The target is a bacterial GntR C-terminal domain-containing protein: MAENKIIVNAPISVGELMDKISILKIKKKNITDEKKLLFINEELQLLSSTLNAVVQDNKINEFLDKLIEVNSKLWKIEDDIRLCERNKKFNQHFIDLAREVYITNDKRTDIKLAINNHFGSTLVEVKSYIKY

The starting binder is a nanobody (VHH): EVQLLESGGGEVQPGGSLRLSCAASGFTISTADMSWYRQAPGKQREWVSTILAVGILLYAESVKGRFTISRDNAKNTLYLQMSSLRAEDTAVYYCAKPGPLDVDTFSHDRSWGQGTLVTVKP

Computed backbone of the complex, before any changes:
């Protein structure tokens, strides 16, 4: 008897789907634990099959490259911040890293919006912002 | 080698139903992600529905609740049951099988059928 797994089919935008795929590719490149890699590869295959089924456009690779770039930068910033914590060094370098987190996340958000506009994939989202 | 043959199209009144079939040969349908697409006159081809090899069913928002994708592994055949048909469903419907997925580039070929025309009278 096949194993019954609970899979939740929630509506997400193409931008969110591509963002998840980009993060999984970064994890695959950076994680060495064989058990974790099996889960990463299984999820990457499933999400990539889903994207491949719903989108037919040569822009996929261009957008994925942009997401990999910004998410790779966030990955490195997280590593560098954790080094500052371990060494208890909260100098100007730490402040610069902290500022780069939200600057880089703003760029990531812009890329996801561009993806959604290109593929016509927009969910209604109600948010409250404190402008800065 | 891979062949896909759609059938079941025709004319139907609004609110009516049709069942499309896609007979597959050259591969085992249960091992592939299989999709339906459609192309209305003067428009780009658009995705309609997919059944993943693992059995997950996906639907475009415009057809969710009205269309049902299924397969019969013994007959090696993909189906699209269409109900509550509307004028905007008028199109040539295609079944498709992707080639091997390359997660690194997403450059892949699809095998397409010749299509079957569905016309929903205004």
């Amino acid at each position: 008897m096949a194993e019954n797994k609970i899979i939740v089919n929630a509506p997400i935008s193409v931008g969110e789907l591509m963002d998840k795929i980009s993060i999984l590719k970064i994890k695959k490149k950076n994680i060495t634990d064989e058990k974790k890699l099996l889960f990463i590869n299984e999820e990457l295959q499933l999400l990539s099959s889903t994207l491949n089924a719903v989108v037919q456009d040569n822009k996929i690779n261009e957008f994925l490259d942009k997401l990999i770039e910004v998410n790779s930068k966030l990955w490195k910033i997280e590593d560098d911040i954790r080094l500052c914590e371990r060494n208890k060094k909260f100098n100007q370098h730490f402040i610069d890293l902290a500022r780069e987190v939200y600057i880089t996340n703003d760029k990531r958000t812009d890329i996801k919006l561009a993806i959604n506009n290109h593929f016509g994939s927009t969910l209604v989202e109600v948010k409250s912002y404190i402008k800065y | 080698e891979v062949q896909l043959l759609e059938s079941g199209g025709g004319e139907v009144q609004p609110g009516g139903s049709l069942r499309l079939s896609c007979a597959a040969s050259g591969f085992t349908i249960s091992t592939a992600d299989m999709s339906w697409y459609r192309q209305a006159p003067g428009k780009q081809r658009e995705w309609v529905s997919t059944i993943l090899a693992v059995g997950i069913l996906l639907y475009a928002e415009s057809v969710k609740g009205r269309f049902t994708i299924s397969r019969d592994n013994a007959k090696n055949t993909l189906y699209l049951q269409m109900s509550s048909l509307r004028a905007e469903d008028t199109a040539v419907y295609y079944c498709a099988k992707p080639g091997p997925l390359d997660v690194d580039t997403f450059s892949h070929d699809r095998s397409w059928g010749q299509g079957t025309l569905v016309t929903v009278k205004p």

The site centers on a target helix spanning L44 to V54, the loop from V55 to D57, and the next helix through L64. The nanobody meets it with its CDR loops and part of its framework. Numbering is sequential along each chain and follows no antibody scheme.

All structures and outcomes here are computed rather than measured, so real binding may differ. Each step makes two binder mutations in the parent, the best design so far.

## Step 1: L58I and R110K

Binder L58 rests on target T50, and binder R110 hydrogen-bonds to the backbone of target N52. What do the conservative mutations L58I and R110K do?

They are predicted to destabilize the complex greatly. No reliable pose emerges, so contacts cannot explain why. The starting design remains the parent.

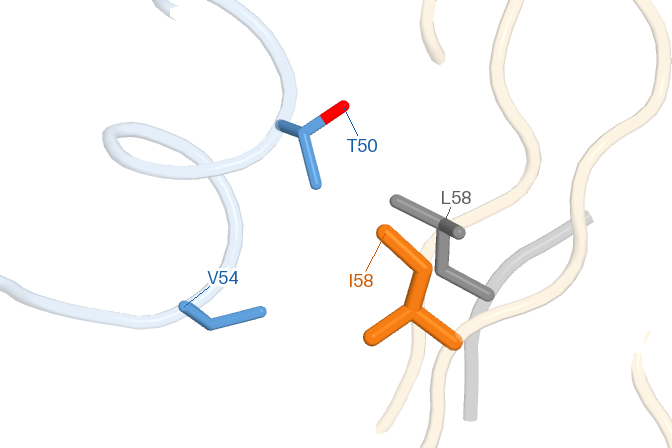
Binder L58I near target T50 and V54, with the old side chain gray, the new one orange and target residues blue. Throughout, dashed lines are the polar contacts of just the one model drawn; a bond that most other predictions lack is treated as absent in the text.

## Step 2: L101V and T105H

In CDR3, L101 lies against target S48, S49 and N52, while T105 grazes target N61. How do L101V and T105H fare?

The pair is computed to be favorable and is carried forward. V101 keeps target S48 and N52, and H105 still only grazes N61. Elsewhere, binder D104 gains a salt bridge with target K25, and binder H108 reaches target D57 and N58. The smaller valine may let the loop settle differently, though neither mutation is tested alone.

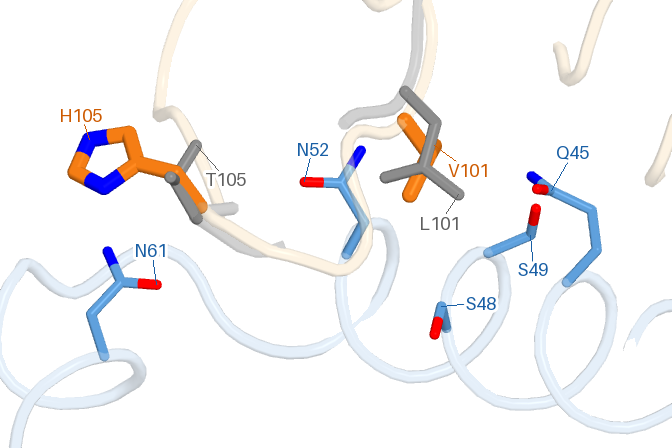
Binder L101V and T105H near target S48, S49, N52 and N61.

## Step 3: S35F and H105V

S35 in CDR1 and H105 in CDR3 lightly brush target A53 and N61, respectively. What follows from S35F and H105V?

The result is computed to be strongly unfavorable, and the parent stays. There is no dependable pose, so crowding by phenylalanine is only a guess.

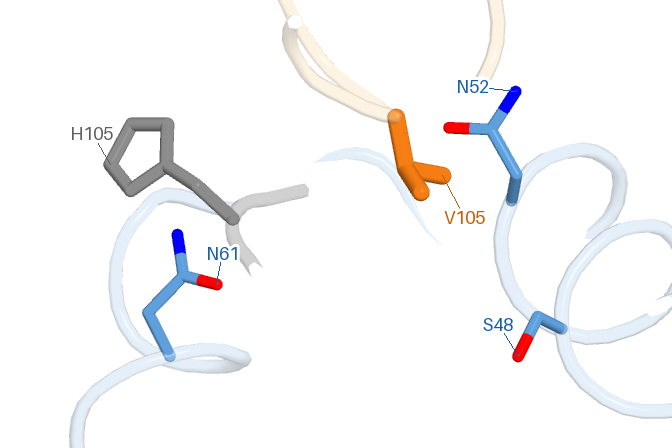
Binder H105V, overlaid on the parent's pose, near target S48, N52 and N61.

## Step 4: P98L and H108L

In CDR3, P98 scarcely reaches target N52, while H108 lies along target Q56, D57 and N58, hydrogen-bonding to N58. What happens with P98L and H108L?

They are predicted to stabilize the complex greatly, and this variant becomes the parent. L98 covers target A53, and L108 fits against target N52, Q56, D57 and I60. Binder H105 now packs against target N61, and binder R110 adds hydrogen bonds to target N52 and the V55 backbone. Together, the leucines probably bury more nonpolar surface around the helix end.

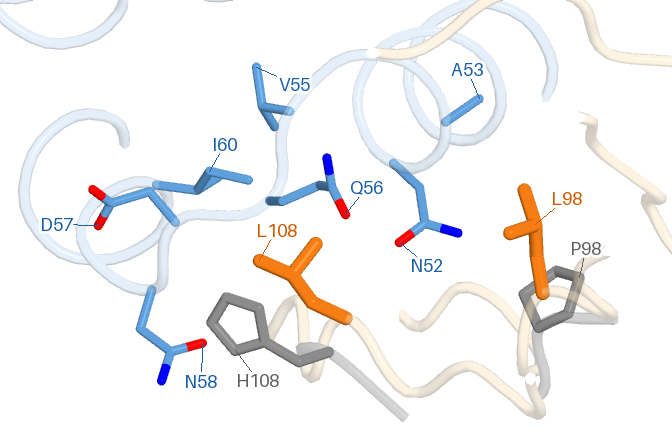
Binder P98L and H108L near target N52, A53, Q56, D57 and I60.

## Step 5: L98Q and H105K

Binder L98 covers target A53, and binder H105 meets target N61. How does the complex respond to L98Q and H105K?

A large destabilization is predicted. Both new residues make only glancing contact, binder D104 loses its salt bridge, and binder R110 loses a hydrogen bond to target N52. Polar glutamine may be a poor partner for the methyl group of target A53.

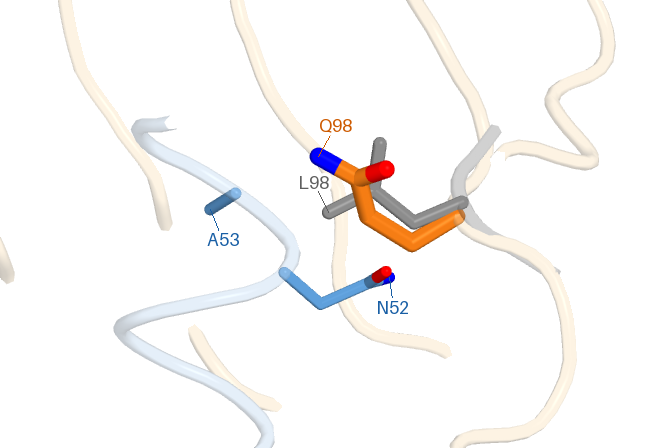
Binder L98Q near target N52 and A53.

## Step 6: V101Y and H105M

The step 4 design is still the parent, with its V101 against target S48 and N52 and its H105 against target N61. What do V101Y and H105M bring?

This pair is computed to be highly unfavorable. No trustworthy pose is available, but tyrosine may be too bulky so near the target helix.

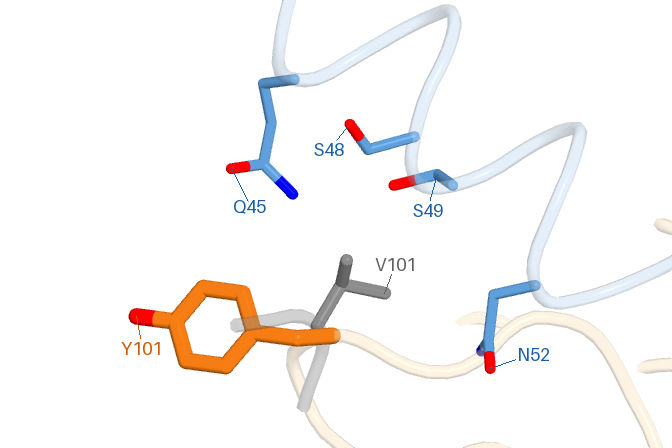
Binder V101Y, overlaid on the parent's pose, near target S48, S49 and N52.

## Step 7: G99A and V103F

In CDR3, G99 skims target N52, while V103 touches target L44 and hydrogen-bonds through its backbone to target K25. What comes of G99A and V103F?

The mutations are predicted to destabilize the complex markedly. F103 keeps valine's contacts and adds target Q45, but binder V101 leaves target N52 and the salt bridge breaks. Added bulk at either position may shift the loop, costing more than the new contact returns.

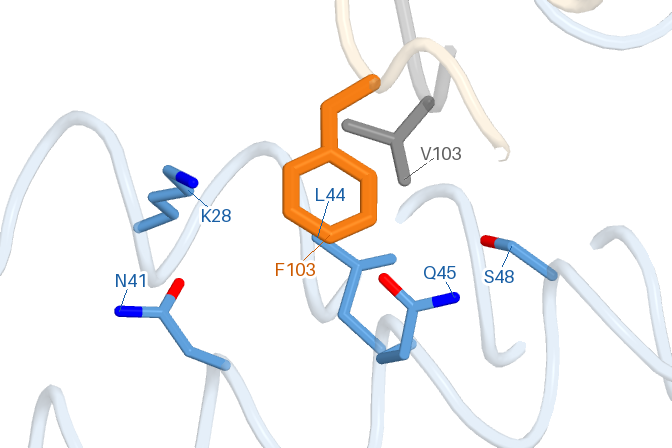
Binder V103F near target L44, Q45 and S48.

## Step 8: F106Q and R110E

In CDR3, F106 nestles among target S48, L51, N52, I60 and L64, and R110 hydrogen-bonds to target N52 and V55. How do F106Q and R110E compare?

They are computed to be very unfavorable. Q106 hydrogen-bonds to target K25 and S48 and touches L64, while E110 bonds to target Q56. These polar contacts apparently cannot replace a buried ring and arginine's bonds to the target backbone.

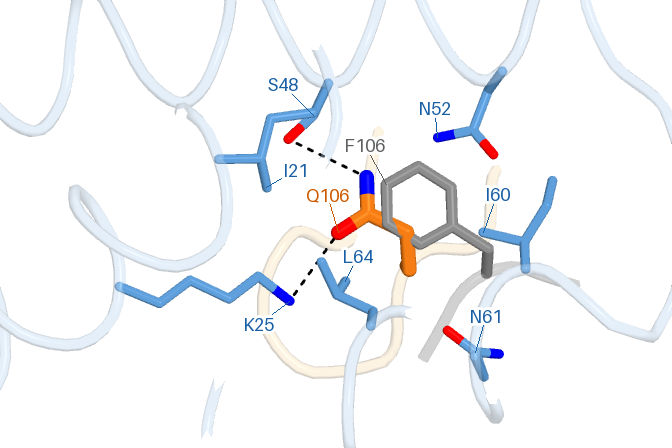
Binder F106Q near target K25, S48, I60 and L64.

## Step 9: L58H and L108R

L58 in CDR2 sits on target T50, and L108 in CDR3 contacts target N52, Q56, D57 and I60. Where do L58H and L108R lead?

The complex is predicted to be greatly destabilized. H58 moves to target V54, and R108 keeps only target N52, now with a hydrogen bond. Framework Y37 and R45 lose their hold around target Q56, suggesting that the whole binder shifts.

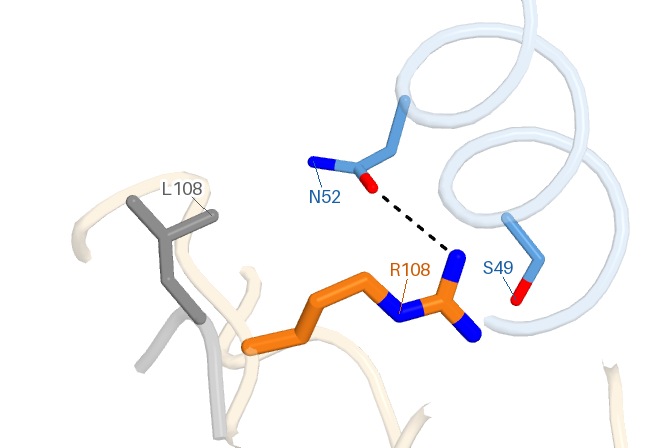
Binder L108R near target S49 and N52, with the parent overlaid on the new pose.

## Step 10: L108I and R110W

Binder L108 spans target N52, Q56, D57 and I60, while binder R110 bonds to target N52 and V55. What is the effect of L108I and R110W?

It is computed to be strongly unfavorable. I108 retains only target Q56 and D57, W110 leans on Q56 without arginine's hydrogen bonds, and the salt bridge disappears. Side-chain shape and hydrogen bonding may both matter here.

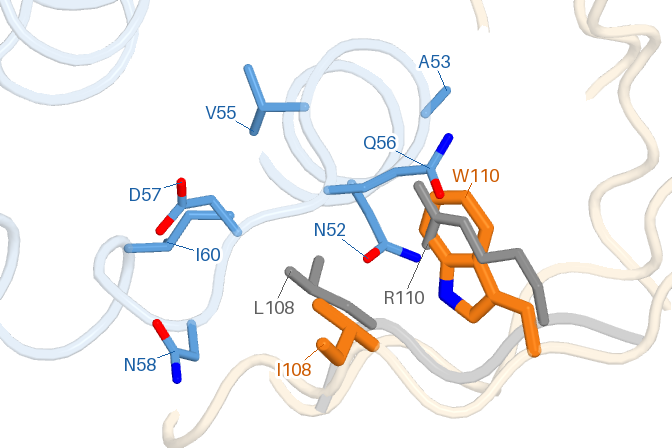
Binder L108I and R110W near target N52, V55, Q56, D57 and I60.

## Step 11: L52I and L108D

L52 in CDR2 touches target S49, and binder L108 lies against the target loop. How do L52I and L108D turn out?

They are predicted to destabilize the complex, though less severely than the previous pair. I52 keeps target S49, but D108 finds no lasting contact. Aspartate probably forfeits leucine's packing and may be repelled by target D57.

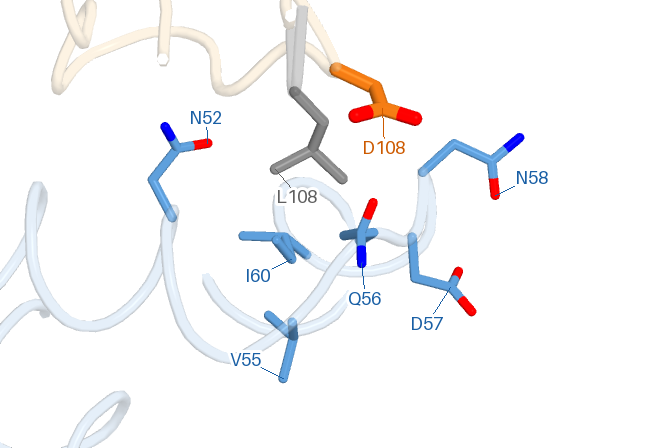
Binder L108D near target N52, Q56, D57 and I60.

## Step 12: L52F and V101N

Binder L52 and V101 flank the target helix, the first at S49 and the second at S48 and N52. What about L52F and V101N?

The combination is computed to be highly unfavorable. With no credible pose, the cause stays open between extra bulk at 52, polarity at 101, or both.

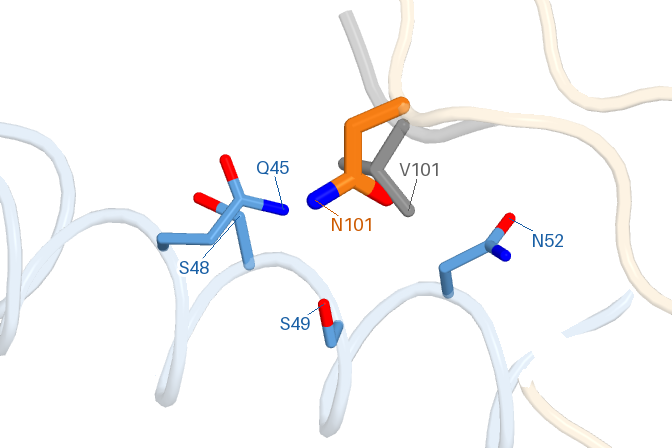
Binder V101N, overlaid on the parent's pose, near target S48, S49 and N52.

## Step 13: L98N and F106V

Binder L98 covers target A53, and binder F106 fills the patch around target L51, I60 and L64. What do L98N and F106V change?

They are predicted to destabilize the complex greatly. N98 hardly reaches target N52 and A53. V106 keeps a backbone hydrogen bond to target N61 but packs only against I60, and the salt bridge is lost. Reduced nonpolar burial is a likely cause.

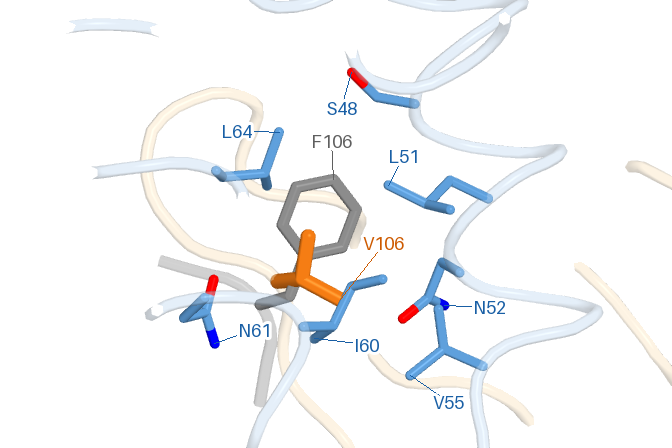
Binder F106V near target L51, I60, N61 and L64.

## Step 14: I56W and D104W

I56 in CDR2 touches target L46, and D104 in CDR3 forms the salt bridge with target K25. What results from I56W and D104W?

Predicted stability is about unchanged, and the parent stays. W56 contacts target M1, I7 and L46, while W104 lies against target K25, K28 and K29. The broader packing may offset the lost charge pair.

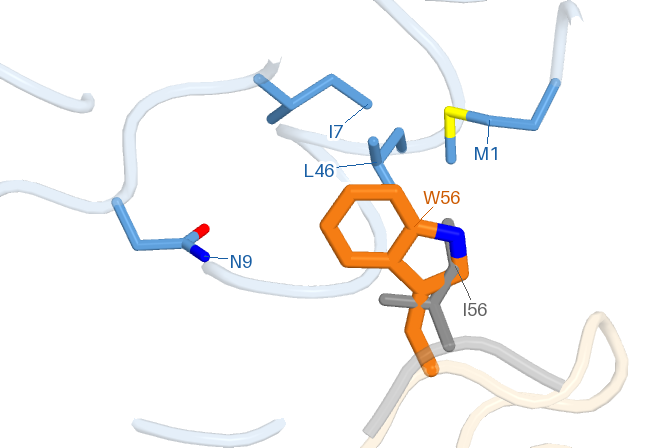
Binder I56W near target M1, I7 and L46.

## Step 15: L58V and L108D

Binder L58 meets target T50, and binder L108 meets target N52, Q56, D57 and I60. How do L58V and L108D perform?

The pair is computed to be unfavorable. V58 still touches target T50, but D108 merely brushes Q56, and binder R110 trades a hydrogen bond to target N52 for one to Q56. As in step 11, lost packing at 108 is a plausible reason.

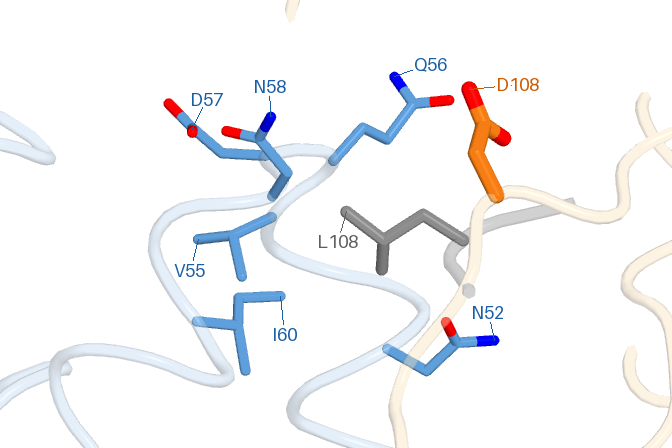
Binder L108D near target N52, Q56 and D57.

## Step 16: I56L and F106N

Binder I56 rests on target L46, and binder F106 sits among target L51, I60, L64 and their neighbors. What follows from I56L and F106N?

Strong destabilization is predicted. L56 contacts target S128 instead, N106 only skims target K25, N61 and L64, and the salt bridge goes. The pattern again suggests a need for the ring at 106.

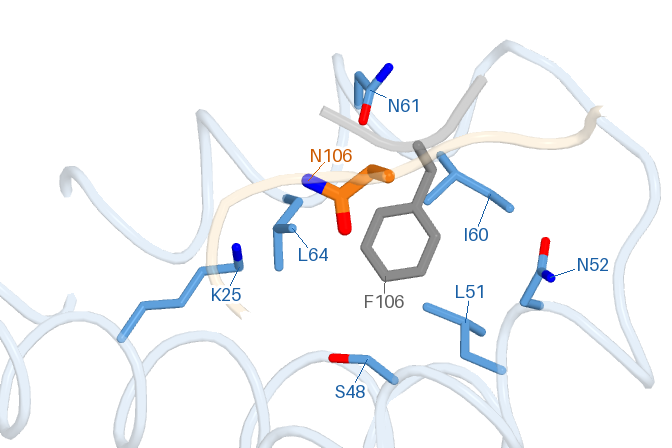
Binder F106N near target K25, L51, I60, N61 and L64.

## Step 17: L58R and R110L

Binder L58 lies on target T50, and binder R110 bonds to target N52 and V55. What happens when L58R and R110L swap these side chains?

The exchange is computed to be very unfavorable. No reliable pose shows why, although leucine's side chain cannot donate the hydrogen bonds that arginine does.

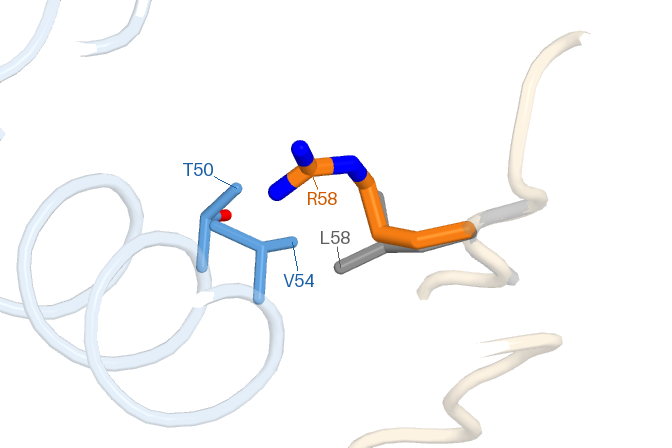
Binder L58R, overlaid on the parent's pose, near target T50 and V54.

## What the predictions favor

The best design comes from step 4. It carries P98L, L101V, T105H and H108L, and is predicted to form a far more stable complex than the start, with moderate confidence in the modelled interface.

Its sequence is: EVQLLESGGGEVQPGGSLRLSCAASGFTISTADMSWYRQAPGKQREWVSTILAVGILLYAESVKGRFTISRDNAKNTLYLQMSSLRAEDTAVYYCAKLGPVDVDHFSLDRSWGQGTLVTVKP

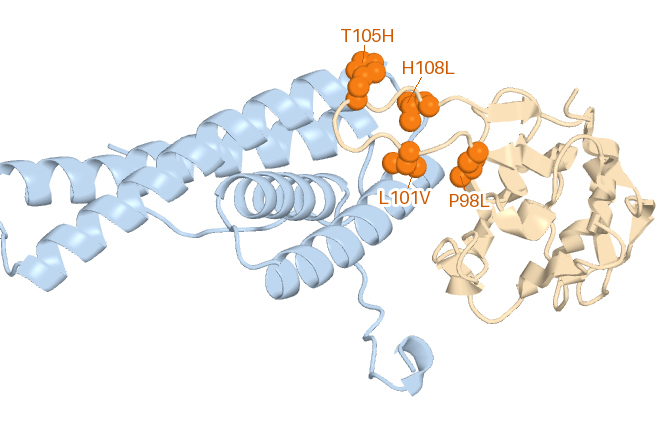
The whole final complex, with the target pale blue, the binder pale orange and side chains that differ from the start as orange spheres.

Because the mutations come in pairs, preferences at single positions are inferences. The predictions favor a CDR3 that lays nonpolar side chains across the target's helices and loop: L98 on target A53, a compact V101 beside target S48 and N52, aromatic F106 among target L51, I60 and L64, and L108 reaching from target N52 to I60.

Polar contacts surround this core. Binder R110 donates hydrogen bonds at the helix end, and binder D104 pairs with target K25. Framework Y37, R45 and W47 hold the stretch from target A53 to Q56, while the aliphatic L52, I56 and L58 of CDR2 line the helix. Binder positions 56 and 104 appear more tolerant, accepting tryptophans together.

The predictions disfavor variants with polar residues at binder position 98, smaller residues at 106, charge at 108, added bulk at 101 or 103, or replacements for L58 or R110. New contacts generally do not make up for disturbing the packed core.